The target was a transcriptional regulator from Actinomycetes, possibly a single domain of it: MNTTLTARCARSEGWWAVEVPEVPGLFTQARRLDQVPEAVVDAASLLTGRSRAELEGAVVQVLEES

The starting antibody Fv, numbered sequentially along its heavy (H:) and light (L:) chains, was: VH: EVQLVESGGGVVQPGGSLRLSCVASGFTIRDYFMNWVRQAPGKGLEWVAFVFIVLDNIYYAESVRGRFTISRDDSKNTVFLQMDSLRPEDTAIYYCAKGPGFPRPFFAMNSLEHWGQGTLVTVSS VL: QSALTQPASVSGSPGQSITISCTGTSSDVRGSQFASWYRQHPGEAPKAIIFDVSTLASGISNRFSGSKFGNTASLTISGLQAEDEADYYCAAFDENSEVLFGGGTKVTVL

Folding the sequences together gives this model.
Amino acid sequence: MNTTLTARCARSEGWWAVEVPEVPGLFTQARRLDQVPEAVVDAASLLTGRSRAELEGAVVQVLEES
Amino acid sequence: EVQLVESGGGVVQPGGSLRLSCVASGFTIRDYFMNWVRQAPGKGLEWVAFVFIVLDNIYYAESVRGRFTISRDDSKNTVFLQMDSLRPEDTAIYYCAKGPGFPRPFFAMNSLEHWGQGTLVTVSS
Amino acid sequence: QSALTQPASVSGSPGQSITISCTGTSSDVRGSQFASWYRQHPGEAPKAIIFDVSTLASGISNRFSGSKFGNTASLTISGLQAEDEADYYCAAFDENSEVLFGGGTKVTVL
């Protein structure tokens, strides 16, 4: 997969809310920013039906919003 | 207890404007996707818009894009729908609905957990 | 026309089970694996029944159950009762992150 996934992250109530615009409907969450890439791959696998292995090549670019 | 109370409906002529309000209690709207859904008389449900404040996400159905604006006032725990350039086909009961929020594993944006009683908008001459 | 197809009506006798289908196309309905269901009695607001295909909403009887096969989600009502007479809507979302509702199914208890 030659796709860059953009994880737009914002802090609220002890969590990071995450949106990935490249995958419609992908909204997820993580406790820490370093957990965001895994949360994104997991949610993308659910939404697209692709395996985690098919998604391992994806670059997750984490963008922190304020 | 979660409650959503819509207001601001009424009768207007085509081309007119209305502003709907949805006052929430029992939860903080900031943490949830907040939705407007409408139902024309004798018809089914049609999603109109949602807002998720934390990520500043705002989405509109194509049928209302450019004419309707969803917004909120966190200090009043209230969501608004500004409806401009109203048409007869906008005649409907407008419901406010609470969508997914924090903390939450992963739930789809079509998970509308709580609904208000609705407010009637009639667009006619 | 709705991107989610439901039968216009379904009927059953008290105590029986009925099933309502909700079918989307693979290209237009990404969220069929997250289907949700809503019940609406006449003159009332919709009430959530099922989330994420099979998860019961708070306060909903376990006579309601949900399932999925391919692009079709199903809502089953077992032990049909008079108060189950209502309109039922399925919901999903599309490739543009827009929420979609089915056209609705009128359930009649005979």

All structures and outcomes here were computed rather than measured, with each edit's effect inferred from a predicted interface.

The first mutant combined H:V54E with H:R104N, and computed binding went down. H:V54 had rested against the target's A10 and S12, while the backbone of H:R104 had hydrogen-bonded to target Q29. Those small neighbors of H:54 may have been a poor setting for a charged glutamate, but the mutant could not be placed reliably on the target, and either edit could have been responsible.

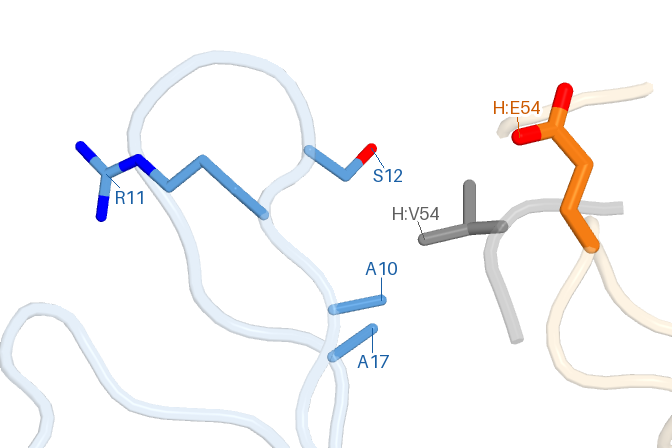
H:V54E is shown with target A10, R11, S12 and A17, with the old side chain gray, the new one orange and the target's residues blue. Dashes in these pictures mark polar contacts in a single prediction; the text follows the consensus of the predictions, so the two can differ.

With H:Y59H, predicted binding was essentially unchanged. The shorter histidine gave up the tyrosine's hydrogen bond to target E19, and H:L55 lost its hold on target R8 and C9. Those contacts apparently mattered little, and the starting design remained the parent sequence.

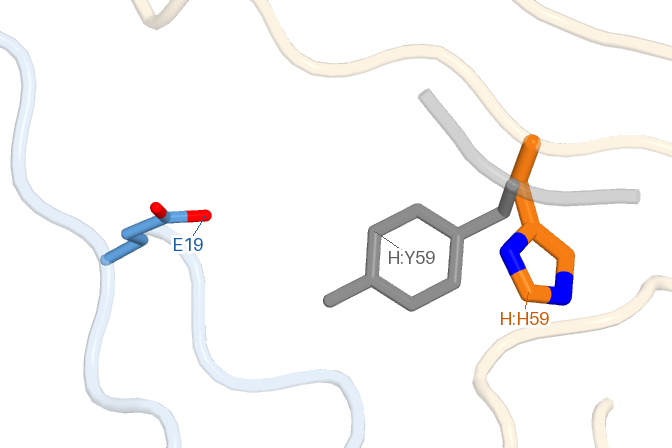
H:Y59H is shown beside target E19.

Pairing H:F33M with H:F106T gave a predicted loss. Both phenylalanines had leaned on target F27, and H:F106 had also reached T28, A43 and L47. A small, polar threonine would probably cover that largely hydrophobic patch poorly, although no dependable structure emerged to show it.

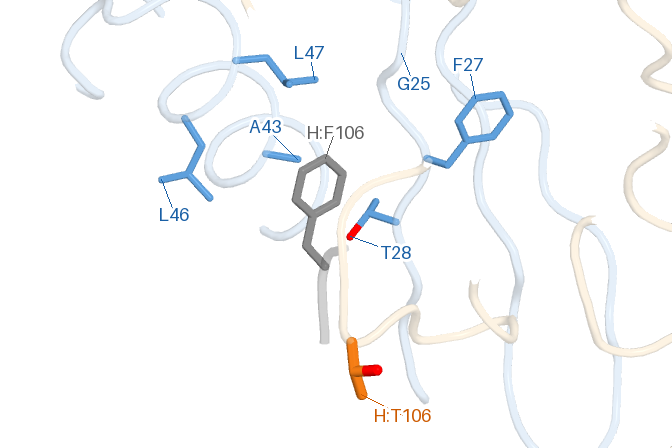
H:F106T is overlaid on the parent's pose, near target F27, T28, A43 and L47.

Next came H:F102L, and computed binding stayed about level. The phenylalanine had lain against target W15, W16, A17 and Q29. Leucine traded W16 for S12 and kept the rest, while H:R30 gained a hydrogen bond to target S12. A smaller hydrophobic side chain seemed sufficient here, but the edit was not adopted.

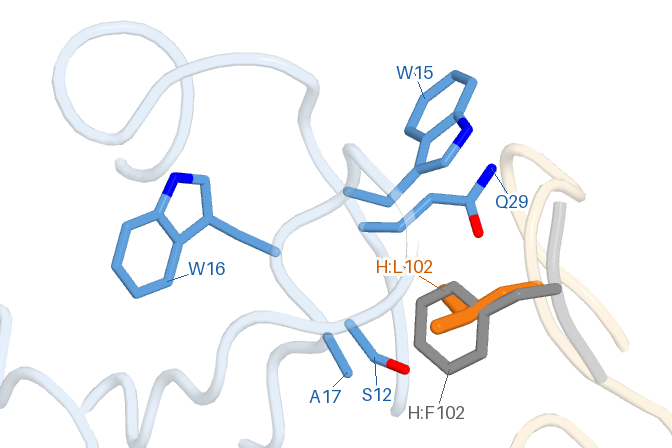
H:F102L is shown among target S12, W15, W16, A17 and Q29.

For H:R104S with L:S97K, predicted binding was weaker. In the parent sequence, the H:R104 backbone had bonded to target Q29, and L:S97 to the backbone of target G25. The new contacts were too uncertain to read. A long lysine may have fitted badly against that target loop, though both mutants lacking H:R104 had now fared worse, so the arginine may have mattered too.

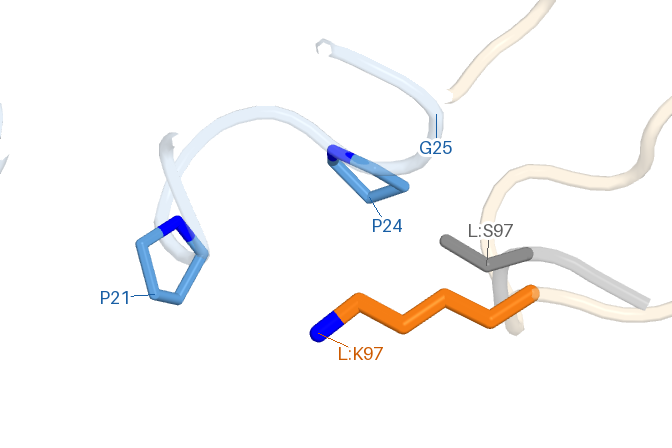
L:S97K is overlaid on the parent's pose beside target P21, P24 and G25.

The combination of H:P103M and L:F34I was expected to hurt. H:P103 had sat against target W15, and L:F34 against the target's helical L46 and L47. Removing proline may have loosened CDR-H3, and isoleucine may have fallen short of the leucines, but without a trustworthy model of the complex both ideas remained guesses.

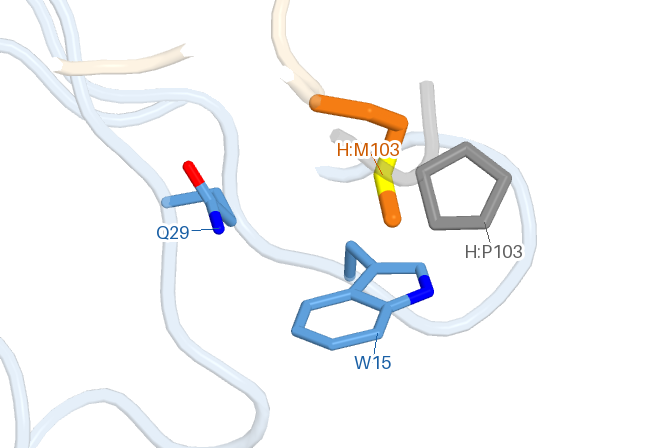
H:P103M is shown with target W15 and Q29.

Making H:F106V and H:M109F together left predicted binding about the same. Where H:F106 had nestled against target F27, T28, A43 and L47, valine only grazed F27, A43 and L46. The new ring at H:109 kept the methionine's contact with target F27 and added G25. Bulk gained in one part of CDR-H3 may have offset bulk lost in another. Neither edit was kept.

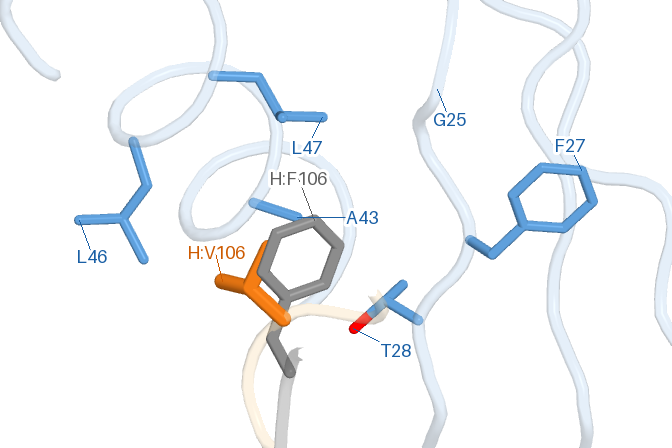
H:F106V is shown near target F27, T28, A43, L46 and L47.

The next mutant carried H:Y59R and L:S97G, and it brought a large predicted gain. Curiously, both positions lost hydrogen bonds: the arginine let go of target E19 and found no lasting partner, and the glycine merely brushed target G25. Elsewhere, H:F107 met target Q29, H:L55 left target R8 and C9, and H:D31 no longer sat near the like charge of target E13. Glycine may have let CDR-L3 settle more comfortably, and arginine may have suited the acidic E19 from a distance, but their shares could not be separated. This became the parent sequence.

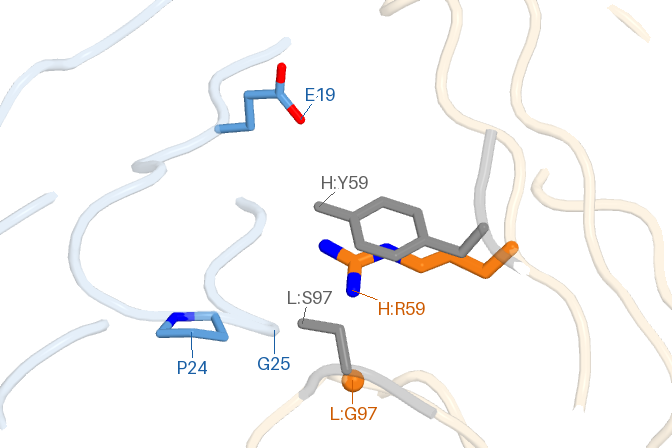
L:S97G and H:Y59R are shown with target E19, P24 and G25.

On that background, H:F33D with H:F52Y reduced predicted binding. Aspartate lost the contact H:F33 had made with target F27. At H:52, tyrosine exchanged target A17 for E19 and F27 and hydrogen-bonded to the V18 backbone. Meanwhile, the backbone bonds from H:P105 to target T28 and from H:F107 to target F27 disappeared. Those losses, and a charge introduced near an aromatic ring, plausibly outweighed the new bond.

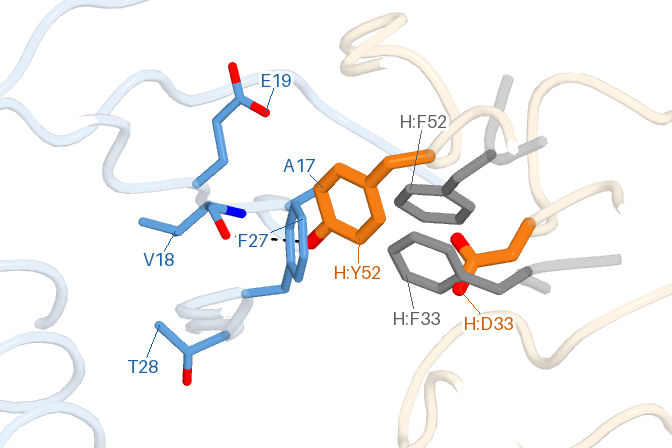
H:F52Y and H:F33D are shown with target A17, V18, E19, F27 and T28.

H:F102L then returned alongside H:P105K, and computed binding went up. Leucine kept target W15 and A17, dropped S12, W16 and Q29, and picked up F27. Lysine lost the proline's backbone bond to target T28 and made no consistent contact. In CDR-H2, H:F52 reached target F27 and H:L55 regained its backbone bond to target R8, while in CDR-H3, H:F106 withdrew from target A43 and L47. Leucine alone had been neutral, but in a different parent, so the credit stayed with the pair. Both edits were carried forward.

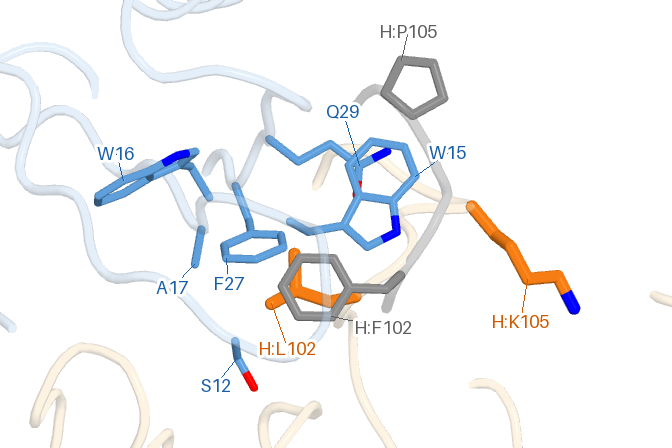
H:F102L and H:P105K are shown with target S12, W15, W16, A17, F27 and Q29.

With H:L55Y and H:F106V, predicted binding was far weaker. H:L55 had fitted across the target's strands at R8, C9, A10, A17 and E19, whereas H:F106 by now only skimmed target F27. Since valine had been tolerated earlier, albeit with H:M109F, an oversized tyrosine seemed the likelier cause. No reliable arrangement of the complex was available to check this.

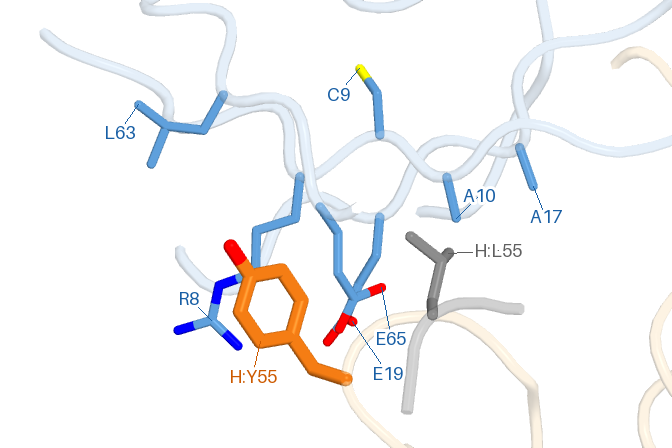
H:L55Y is shown near target R8, C9, A10, A17 and E19.

The single edit L:G97H produced a large predicted loss. Glycine had made only glancing contact with target P24 and G25, while histidine pressed against P24 and hydrogen-bonded to the G25 backbone. However, H:L102 came away from target W15 and F27, and L:F34 from target L26. A bulky side chain here seemed to buy local contacts at the expense of hydrophobic packing elsewhere.

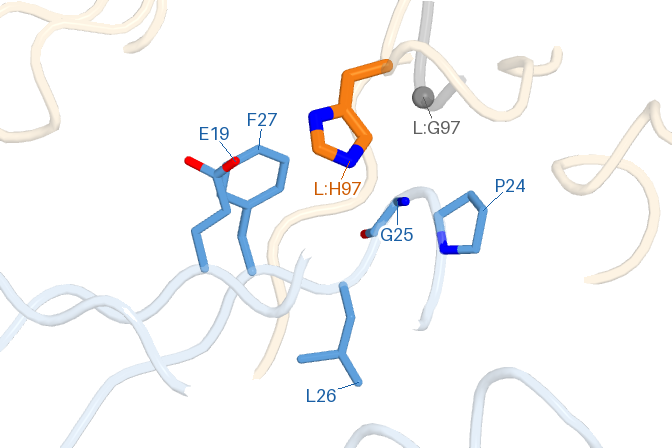
L:G97H is shown with target E19, P24, G25, L26 and F27.

After H:N57R, computed binding went down. Asparagine had hydrogen-bonded to target E19. Arginine formed a salt bridge there, but also brought its positive charge close to target R8. Although some contacts appeared elsewhere, H:L55 stopped packing against target R8 and E19, and H:F52 left target F27. Repulsion and disturbed packing probably cost more than the salt bridge returned.

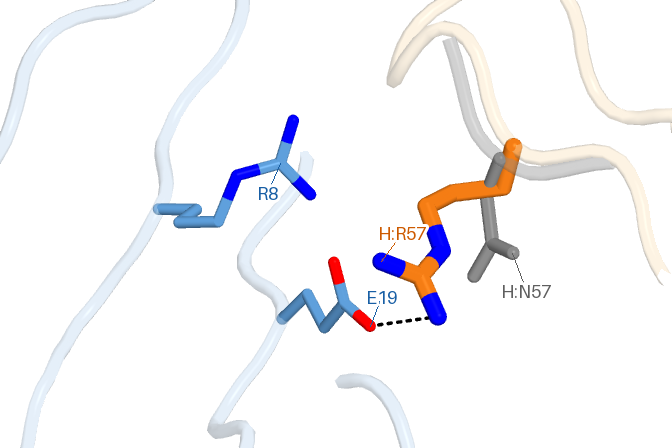
H:N57R is shown beside target R8 and E19.

Together, H:D31Y and H:F107L sharply reduced predicted binding. H:D31 had hydrogen-bonded to target S12, and H:F107 had paired its backbone with that of target F27 while touching L46. Tyrosine may have been too large to preserve the serine contact, and leucine may have supported the backbone pairing less well. The mutant's position on the target was uncertain, leaving the cause open.

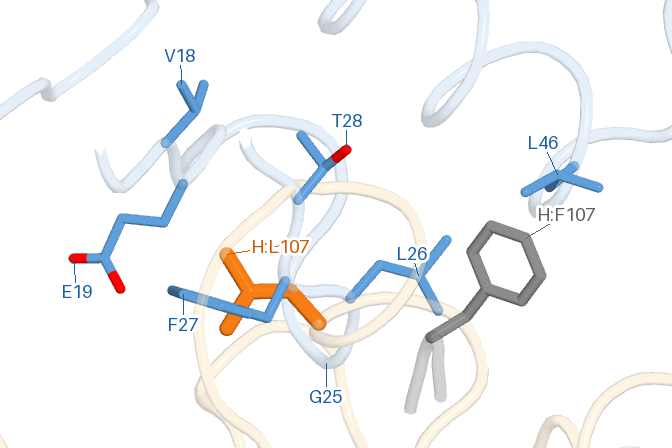
H:F107L is overlaid on the parent's pose, near target L26, F27, T28 and L46.

With H:F33L alone, predicted binding was improved. Like phenylalanine, leucine lay against target F27, and now H:F50 and H:L55 joined it as H:L102 and H:R104 moved off that ring. H:V54 also reached target A17. A smaller side chain that stayed hydrophobic apparently gave CDR-H2 room to close in, and the edit was kept.

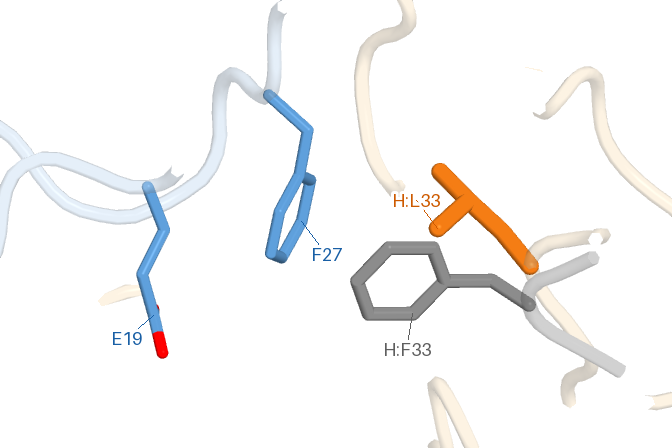
H:F33L is shown with target E19 and F27.

The best design overall thus carried H:F33L, H:Y59R, H:F102L, H:P105K and L:S97G, with a confidently modelled interface and far stronger predicted binding than the start. Its sequence was: VH: EVQLVESGGGVVQPGGSLRLSCVASGFTIRDYLMNWVRQAPGKGLEWVAFVFIVLDNIRYAESVRGRFTISRDDSKNTVFLQMDSLRPEDTAIYYCAKGPGLPRKFFAMNSLEHWGQGTLVTVSS VL: QSALTQPASVSGSPGQSITISCTGTSSDVRGSQFASWYRQHPGEAPKAIIFDVSTLASGISNRFSGSKFGNTASLTISGLQAEDEADYYCAAFDENGEVLFGGGTKVTVL

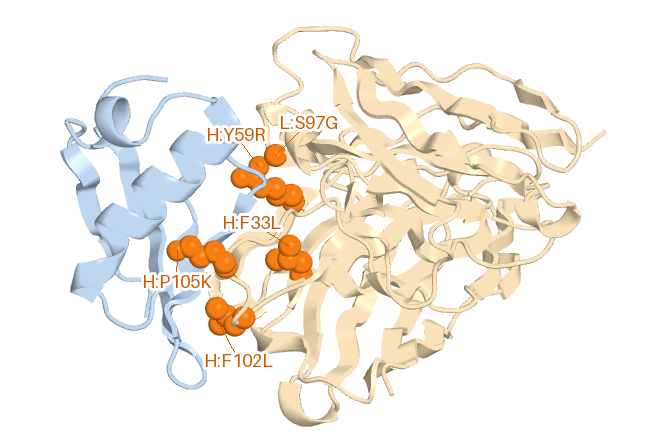
The whole final complex is shown with the target pale blue, the binder pale orange and the side chains that differ from the start as orange spheres.

So what did this target want from a binder? The predictions favored hydrophobic cover over its strands, centered on F27. In the final model, H:L33, H:F50, H:F52, H:L55 and H:F107 surrounded that ring, H:V54 and H:L55 covered target A10 and A17, and H:L102 and H:P103 met target W15. The aromatic H:F106, L:F34 and L:F93 covered the target's helix around L46 and L47.

The favored polar contacts came largely from the CDR-H3 backbone, which bonded to target G25, F27, T28 and Q29. Short polar side chains served at H:D31 and H:N57, facing target S12 and E19, and H:K105 ended up in a salt bridge with target D42.

The predictions also favored leaving room, with leucine at H:33 and glycine at L:97. They argued against bulk at L:97 and arginine beside target R8. Less certainly, because the edits came in pairs, they disfavored acids at H:33 or H:54, tyrosine at H:31 or H:55, and replacing H:R104. A new hydrogen bond or salt bridge was not expected to help when the surrounding fit suffered for it.